A minibinder against a Planctomycetaceae thioesterase

The starting design is a 68-residue minibinder directed at 4-hydroxybenzoyl-CoA thioesterase from a Planctomycetaceae bacterium. Its first strand pairs with a strand of the target, and its first helix lies against a neighbouring target helix. All structures and outcomes here are computed predictions, not measurements, and real binding may differ.

Target sequence: MSSPFVYSQRVEFRDTDAAGVAHFSTFFIWMEEAEHAALRNIGTSVVAKRDGITMSWPRVAAKCDYKSPVRFEDLLEVHVSIEKLGTRSVTYHFVFYSGDRELAVGTITTVCCQLVDGKWTSADIPSDIRAKLESLVIAA

Starting binder sequence: GASEYASAEFKAKNLDSAAYYAALLRAKSDFPDLLDGADSYTATFPVPRFDDDDDDWDEVEVTLRVVR

The predicted pose of the binder on its target:
Amino acid sequence: MSSPFVYSQRVEFRDTDAAGVAHFSTFFIWMEEAEHAALRNIGTSVVAKRDGITMSWPRVAAKCDYKSPVRFEDLLEVHVSIEKLGTRSVTYHFVFYSGDRELAVGTITTVCCQLVDGKWTSADIPSDIRAKLESLVIAA
Amino acid sequence: GASEYASAEFKAKNLDSAAYYAALLRAKSDFPDLLDGADSYTATFPVPRFDDDDDDWDEVEVTLRVVR
């Protein structure tokens, strides 16, 4: 198994409730931040312009399975990989750690889209972008 | 899997930034403590967006599950 991309995030006061525990929805914000960081690391972006055409990656699903709560001041590592690289879609896989403790596992599914005449339509992933994404794919 | 105590899932035709954060804010408001929820809960709410066919609006489905 190759090493996934690792995104570090400290749990801040704004992320927590009165008990000092991060709300379950905050993990979805962290997954988005981690996804964007992983894309920057491989030389692309969630929004890009190619040959005068704007491309983007809208989501169709996001899920998180919670195993252990996180608290204010915890230092998280979010390990990002691609679980499925389809013709027009990508499913990212996220594992949240604090130290050796696995806290949560999530996925985000996105679709490659182009903006044409004010409308977003799905499109095949361009080969140059696919090549970059392949570096995040975890071998089965 | 068997080791998780809860899960949350958001689905829509297009969970772009507006729909995504609206769904997250709604979930935070409606379920401030996931552990106090029911065993399973599914809700659907509209977002002020059109799909690619220029329909009136789209819906976000939220599913919360708690292992008891």

Target residues are labelled as such throughout, and all others belong to the binder. Ala6, Ala8, Phe10 and Ala12 form a ladder of backbone hydrogen bonds with target Tyr66, Cys64, Ala62 and Val60. On the helix, Tyr20, Tyr21, Leu24, Ala27 and Lys28 cover a patch that includes target His23, Phe24, Phe28 and Glu32. Each design is built from and compared with the template, meaning the best design so far.

The first design combines Glu9Arg and Asn14His, and is predicted to impair binding severely. In the template, Glu9 on the pairing strand rests against target Lys63, while Asn14 in the following loop grazes target Pro58 and Arg59. The variant cannot be placed with confidence, so its contacts are unknown. Arginine beside the target lysine could be repelled, though either substitution may contribute.

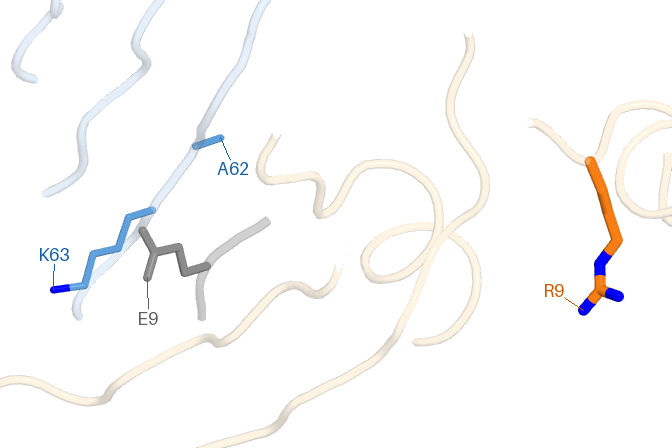
Glu9Arg, overlaid on the template's pose near target Ala62 and Lys63, with the old side chain in gray, the new one in orange and target residues in blue. Dashes in these pictures mark polar contacts in a single prediction; only those that persist from model to model count as bonds in the text.

With Ala6Phe and Tyr21Arg, predicted affinity rises. Phe6 keeps the strand's backbone bond to target Tyr66 and adds packing against that residue and target Phe24. On the helix, Tyr21 lies against target Ile29 and hydrogen bonds to target Glu32, whereas Arg21 forms a salt bridge with that glutamate. Either the aromatic packing or the charge pairing could account for the gain. Both substitutions pass into the new template.

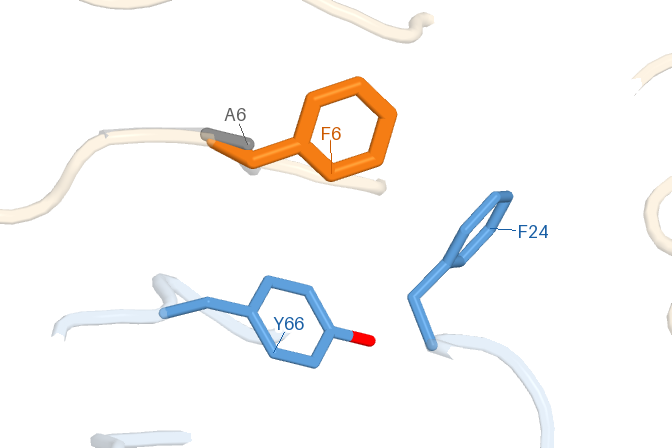
Ala6Phe beside target Phe24 and Tyr66.

Phe6Lys with Ala43Gly is predicted to boost binding greatly. Lys6 retains the backbone bond to target Tyr66 but gives up the ring's packing, and Tyr5 and Phe31 now lean on target Phe24. Tyr5 loses its own backbone bond to target Tyr66, and Glu4 no longer sits close to the like-charged target Asp65. Position 43, on the second strand, has no lasting target contact before or after. Relief of repulsion and repacking near the N-terminus may explain the gain, but the two substitutions cannot be separated. This design becomes the template.

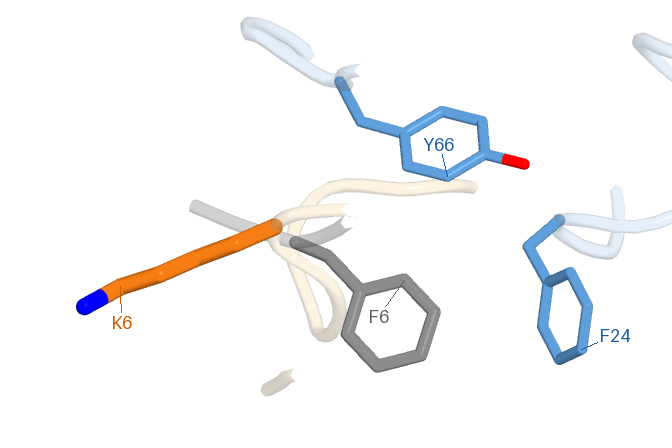
Phe6Lys with target Phe24 and Tyr66.

The design carrying Lys13Ile and Ala27Leu scores far below the template. Loop position 13 only brushes target Val60 with either side chain. On the helix, Leu27 meets target Phe24 as alanine does, but the hydrogen bond from the Phe31 backbone to target His23 disappears, as does the contact of Asp53 with target Lys119. The larger side chain may push the end of the helix away from the target.

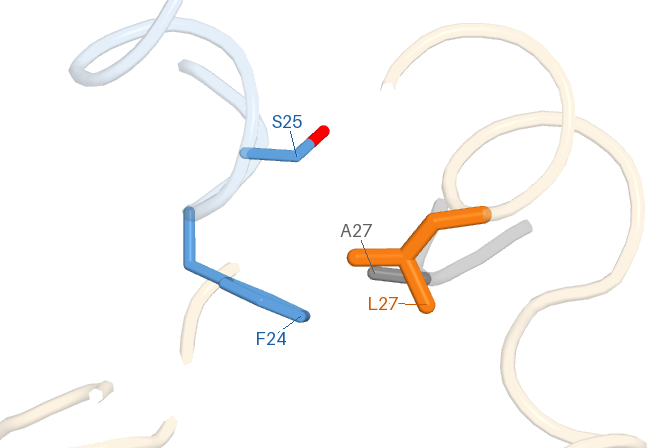
Ala27Leu next to target Phe24 and Ser25.

For Glu4Pro and Asn14Lys, both in loops, the predicted effect is negative. Neither residue at position 4 holds a steady contact. Lys14 keeps the asparagine's packing against target Pro58, reaches target Cys113 and hydrogen bonds to target Ser122, while Ser17 gains a bond to target Glu32. However, the links to target His23 and Lys119 are lost, a reminder that added contacts need not make a better design.

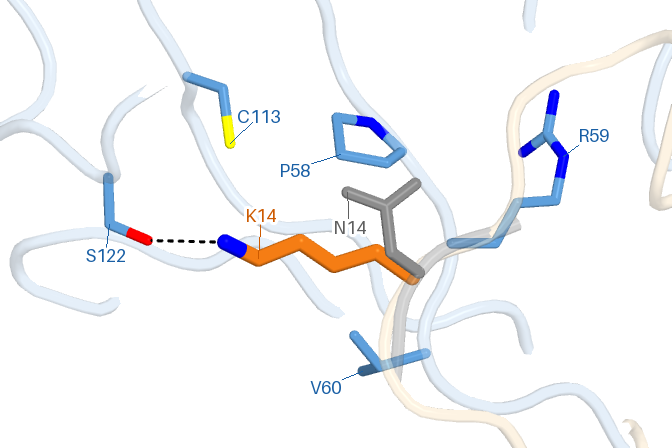
Asn14Lys among target Pro58, Arg59, Val60, Cys113 and Ser122.

Glu9Ile together with Lys28Arg is predicted to diminish binding sharply. Ile9 still lies against target Lys63, and Arg28 on the helix against target His23. The N-terminus gains hydrogen bonds to target Asp17 and Ala22, but Leu24 leaves target Ile29, Phe31 loses its bond to target His23, and Asp53 leaves target Lys119. Removing a negative charge beside target Lys63 is one plausible cost.

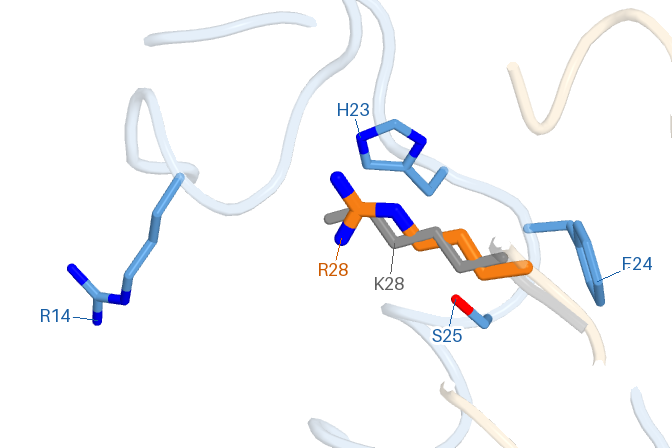
Lys28Arg near target Arg14, His23, Phe24 and Ser25.

When Ala8Arg and Asp16Asn are introduced, predicted affinity falls steeply. The template's Ala8 nestles among target Phe24, Phe28 and Tyr66 while its backbone pairs with target Cys64, and loop residue Asp16 merely skims target Pro58. No reliable pose emerges for the variant. A long, charged arginine probably cannot fit the aromatic hollow that holds a methyl group, although it is not tested alone.

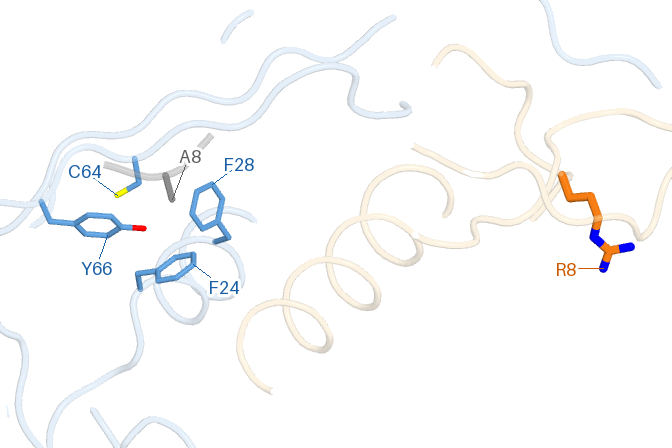
Ala8Arg, overlaid on the template's pose, with target Phe24, Phe28, Cys64 and Tyr66.

Ala12Ser plus Lys28Glu has a strongly negative predicted effect. Ser12, just past the strand, preserves the backbone bond to target Val60, but Glu28 loses the lysine's contact with target His23 and finds no steady replacement. Despite gains at Ala2 and Leu15, Tyr20 loses its hydrogen bond to target Phe28 and its packing against target Arg59, and Leu24 comes off target Phe28. This suggests a less well seated helix.

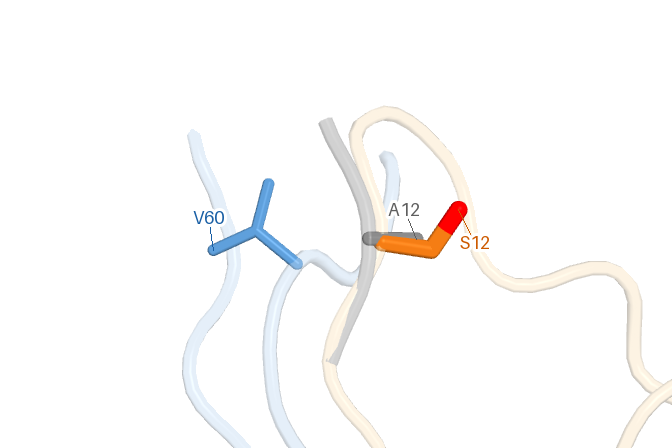
Ala12Ser beside target Val60.

A design with Ala2Glu and Lys28Phe scores below the template. Near the N-terminus, Ala2 rests on target Tyr66, whereas Glu2 only grazes target residues 67 to 69. The new phenylalanine maintains contact with target His23, and Leu64 reaches target Phe24, yet the Phe31 hydrogen bond and the Asp53 contact are gone. These losses may outweigh the added packing.

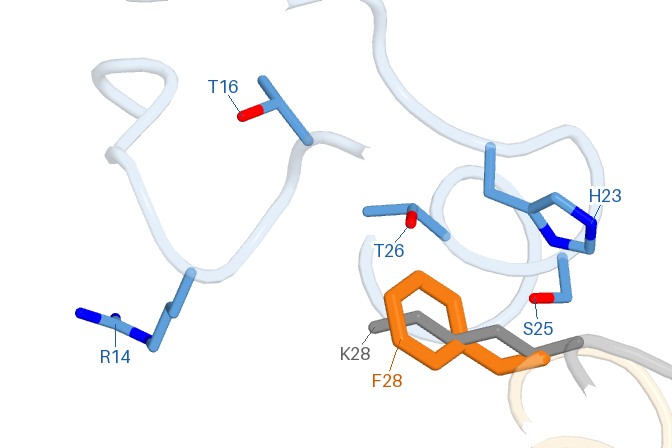
Lys28Phe with target Arg14, Thr16, His23, Ser25 and Thr26.

Leu15Phe and Phe31Trp are together predicted to impair binding. In its loop, Phe15 reproduces the leucine's backbone bond and packing with target Arg59. Trp31, just beyond the helix, lies against target His23 and Phe24 but lacks the backbone hydrogen bond to the histidine, and Asp53 parts from target Lys119. The bulkier rings seem to offer too little in exchange.

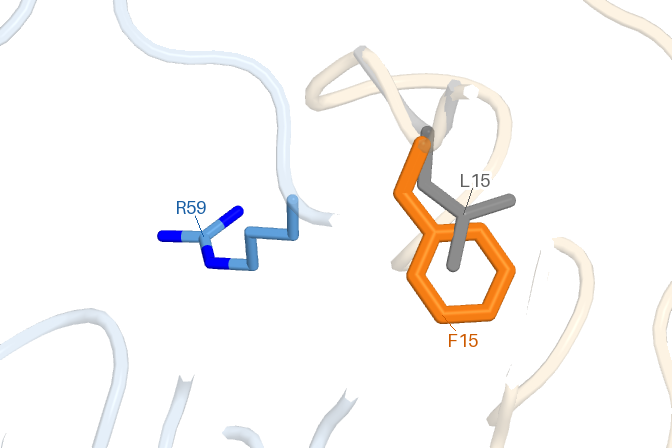
Leu15Phe alongside target Arg59.

With Lys11Phe and Leu24Tyr, predicted affinity falls a long way. On the strand, Phe11 makes firmer contact with target Ala61 than the lysine does. On the helix, Leu24 sits against target Phe28 and Ile29, while Tyr24 hardly reaches target Ser25. Ala27 also leaves target Phe24, and the hydrogen bonds from Tyr20 and Phe31 are lost, suggesting that tyrosine is too large here and displaces the helix.

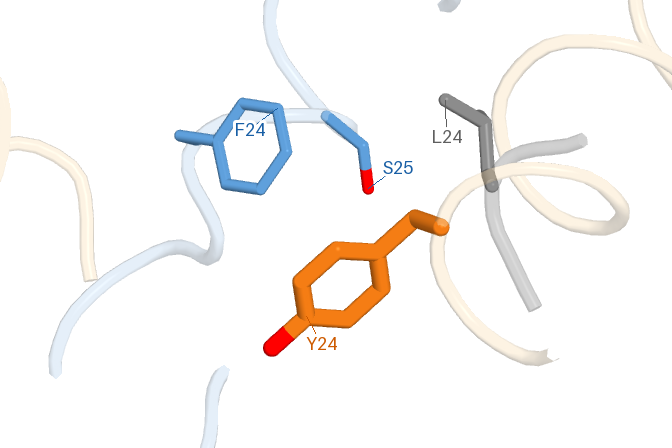
Leu24Tyr near target Phe24 and Ser25, with the template binder overlaid on the new pose.

The pairing of Phe10Tyr with Tyr20Leu scores far below the template. Both original rings press against target Phe28, one from the strand and one from the helix. Tyr20 also hydrogen bonds to that residue's backbone and touches target Glu32 and Arg59. The variant's placement is too uncertain to read contacts from, but adding a hydroxyl at one site and removing a phenol at the other may disrupt this shared cluster.

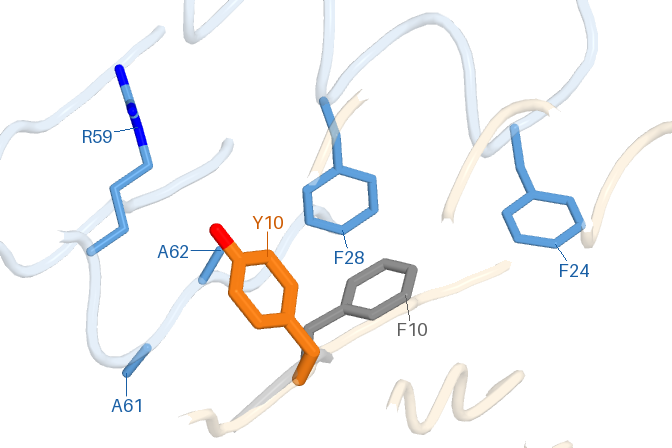
Phe10Tyr among target Phe24, Phe28, Arg59, Ala61 and Ala62.

Glu9Lys with Lys13Ile is predicted to diminish binding greatly. In the template, Glu9 meets target Lys63 and Lys13 has only a glancing contact with target Val60. The variant has no dependable pose. Arginine, isoleucine and lysine at position 9 all appear in much poorer designs, which points to a role for the acid, although each comes with a second substitution.

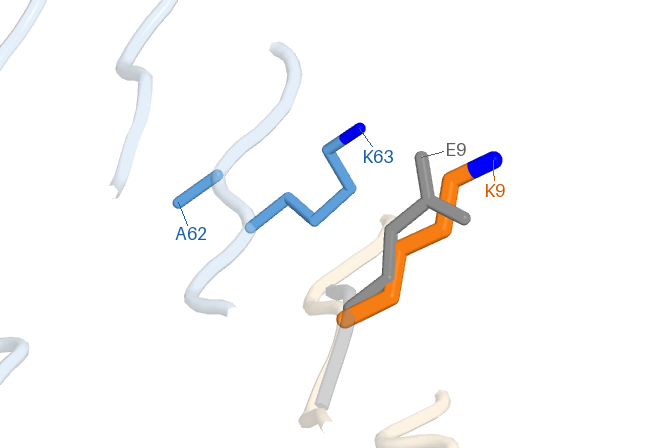
Glu9Lys next to target Ala62 and Lys63.

The predicted effect of Gly1Ser and Lys28Glu is negative. Ser1 settles against target Val21, which glycine only brushes. This time Glu28 stays on target His23 and hydrogen bonds to it and to target Ser25, and Ala2 gains contacts too. Against that, Ala27 leaves target Phe24 and Phe31 loses its bond to target His23. The new polar contacts apparently do not compensate for the altered seating of the helix end.

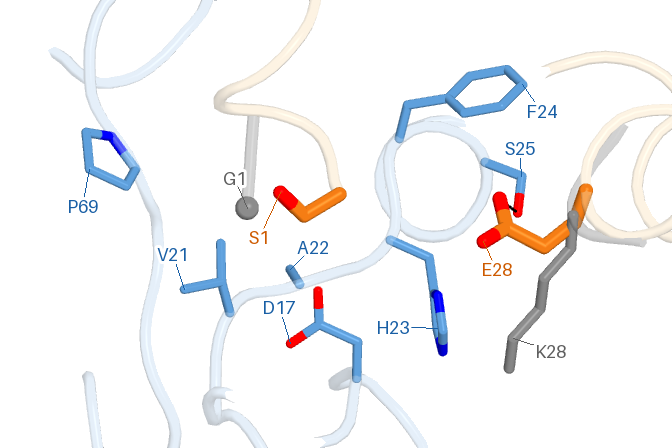
Lys28Glu and Gly1Ser with target Asp17, Val21, Ala22, His23, Phe24, Ser25 and Pro69.

Combining Phe10Glu and Lys13Tyr is predicted to impair binding heavily. The template's Phe10 covers target Phe28 and pairs with the backbone of target Ala62, while Lys13 is peripheral. No trustworthy complex is obtained for the variant. Trading an aromatic ring for a charge on a hydrophobic surface is the likelier cause, though a part for Tyr13 is not excluded.

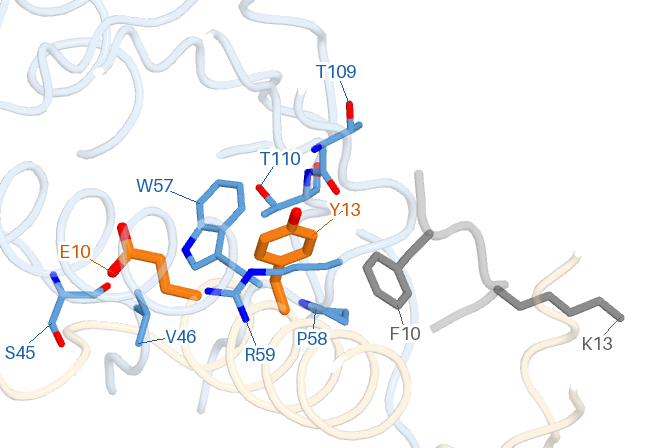
Lys13Tyr and Phe10Glu, overlaid on the template's pose, with target Ser45, Val46, Trp57, Pro58, Arg59, Thr109 and Thr110.

Tyr20Leu and Asp52Ser give a design whose predicted affinity falls sharply. Leu20 only skims target Phe28, Glu32 and Arg59, and has no hydroxyl to replace the tyrosine's hydrogen bond. Loop residue Asp52 lightly touches target Leu115, Gly118 and Trp120, and Ser52 makes no steady contact. Some contacts appear elsewhere, but the Phe31 bond and Asp53 contact go. Both designs containing Leu20 fare badly, consistent with a need for tyrosine's reach and hydroxyl.

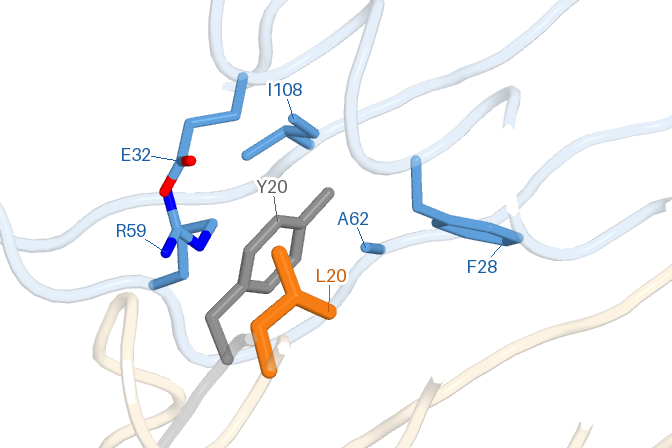
Tyr20Leu among target Phe28, Glu32, Arg59, Ala62 and Ile108.

With Ser3Phe and Phe10Tyr, the design scores below the template. In the N-terminal loop, Phe3 loses the serine's contact with target Pro69. Tyr10 keeps the backbone bond to target Ala62 but lies against target Ala61 and Ala62 instead of target Phe28. Leu15 also shifts from target Arg59 to target Val111 and Cys113, giving up its backbone bond. The added hydroxyl may steer the ring away from its aromatic partner.

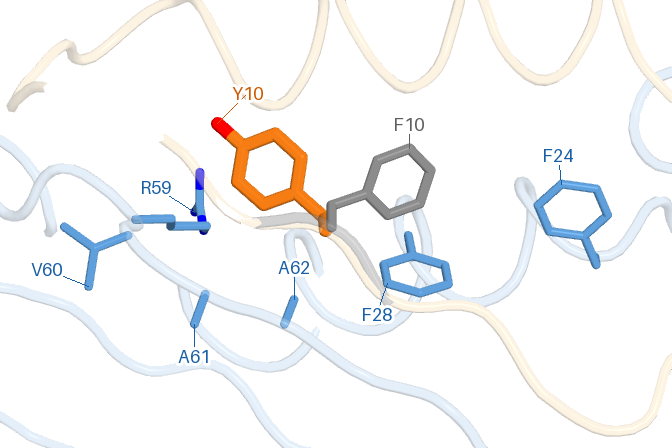
Phe10Tyr with target Phe24, Phe28, Arg59, Val60, Ala61 and Ala62.

The best design overall is the template carrying Ala6Lys, Tyr21Arg and Ala43Gly relative to the start. It scores far above the starting design, and its interface is predicted with confidence.

Final binder sequence: GASEYKSAEFKAKNLDSAAYRAALLRAKSDFPDLLDGADSYTGTFPVPRFDDDDDDWDEVEVTLRVVR

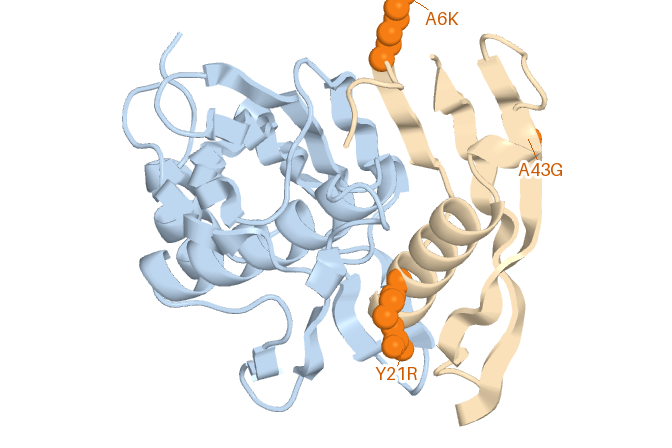
The whole final complex, with the target in pale blue, the binder in pale orange and side chains that differ from the start as orange spheres.

Against this target, the predictions favor a binder that pairs its backbone with the target through positions 6, 8, 10, 12 and 15 while covering target Phe24, Phe28 and Tyr66. Because substitutions come in pairs, individual side-chain preferences are inferences. The strand appears to need a small residue at 8, phenylalanine at 10 and an acid at 9 beside target Lys63. Position 6 does not need a ring, and lysine serves well there.

On the helix, the predictions favor tyrosine at 20, leucine at 24, alanine at 27 and lysine at 28, followed by Phe31 with its backbone bonded to target His23. Arginine at 21 is compatible with target Glu32, although its salt bridge is not among the final model's steady contacts. The things to avoid are extra bulk at 8, 24 and 27, positive charge at 9, added polarity at 10, a shorter side chain at 20, and new peripheral contacts that come at the expense of the helix's fit.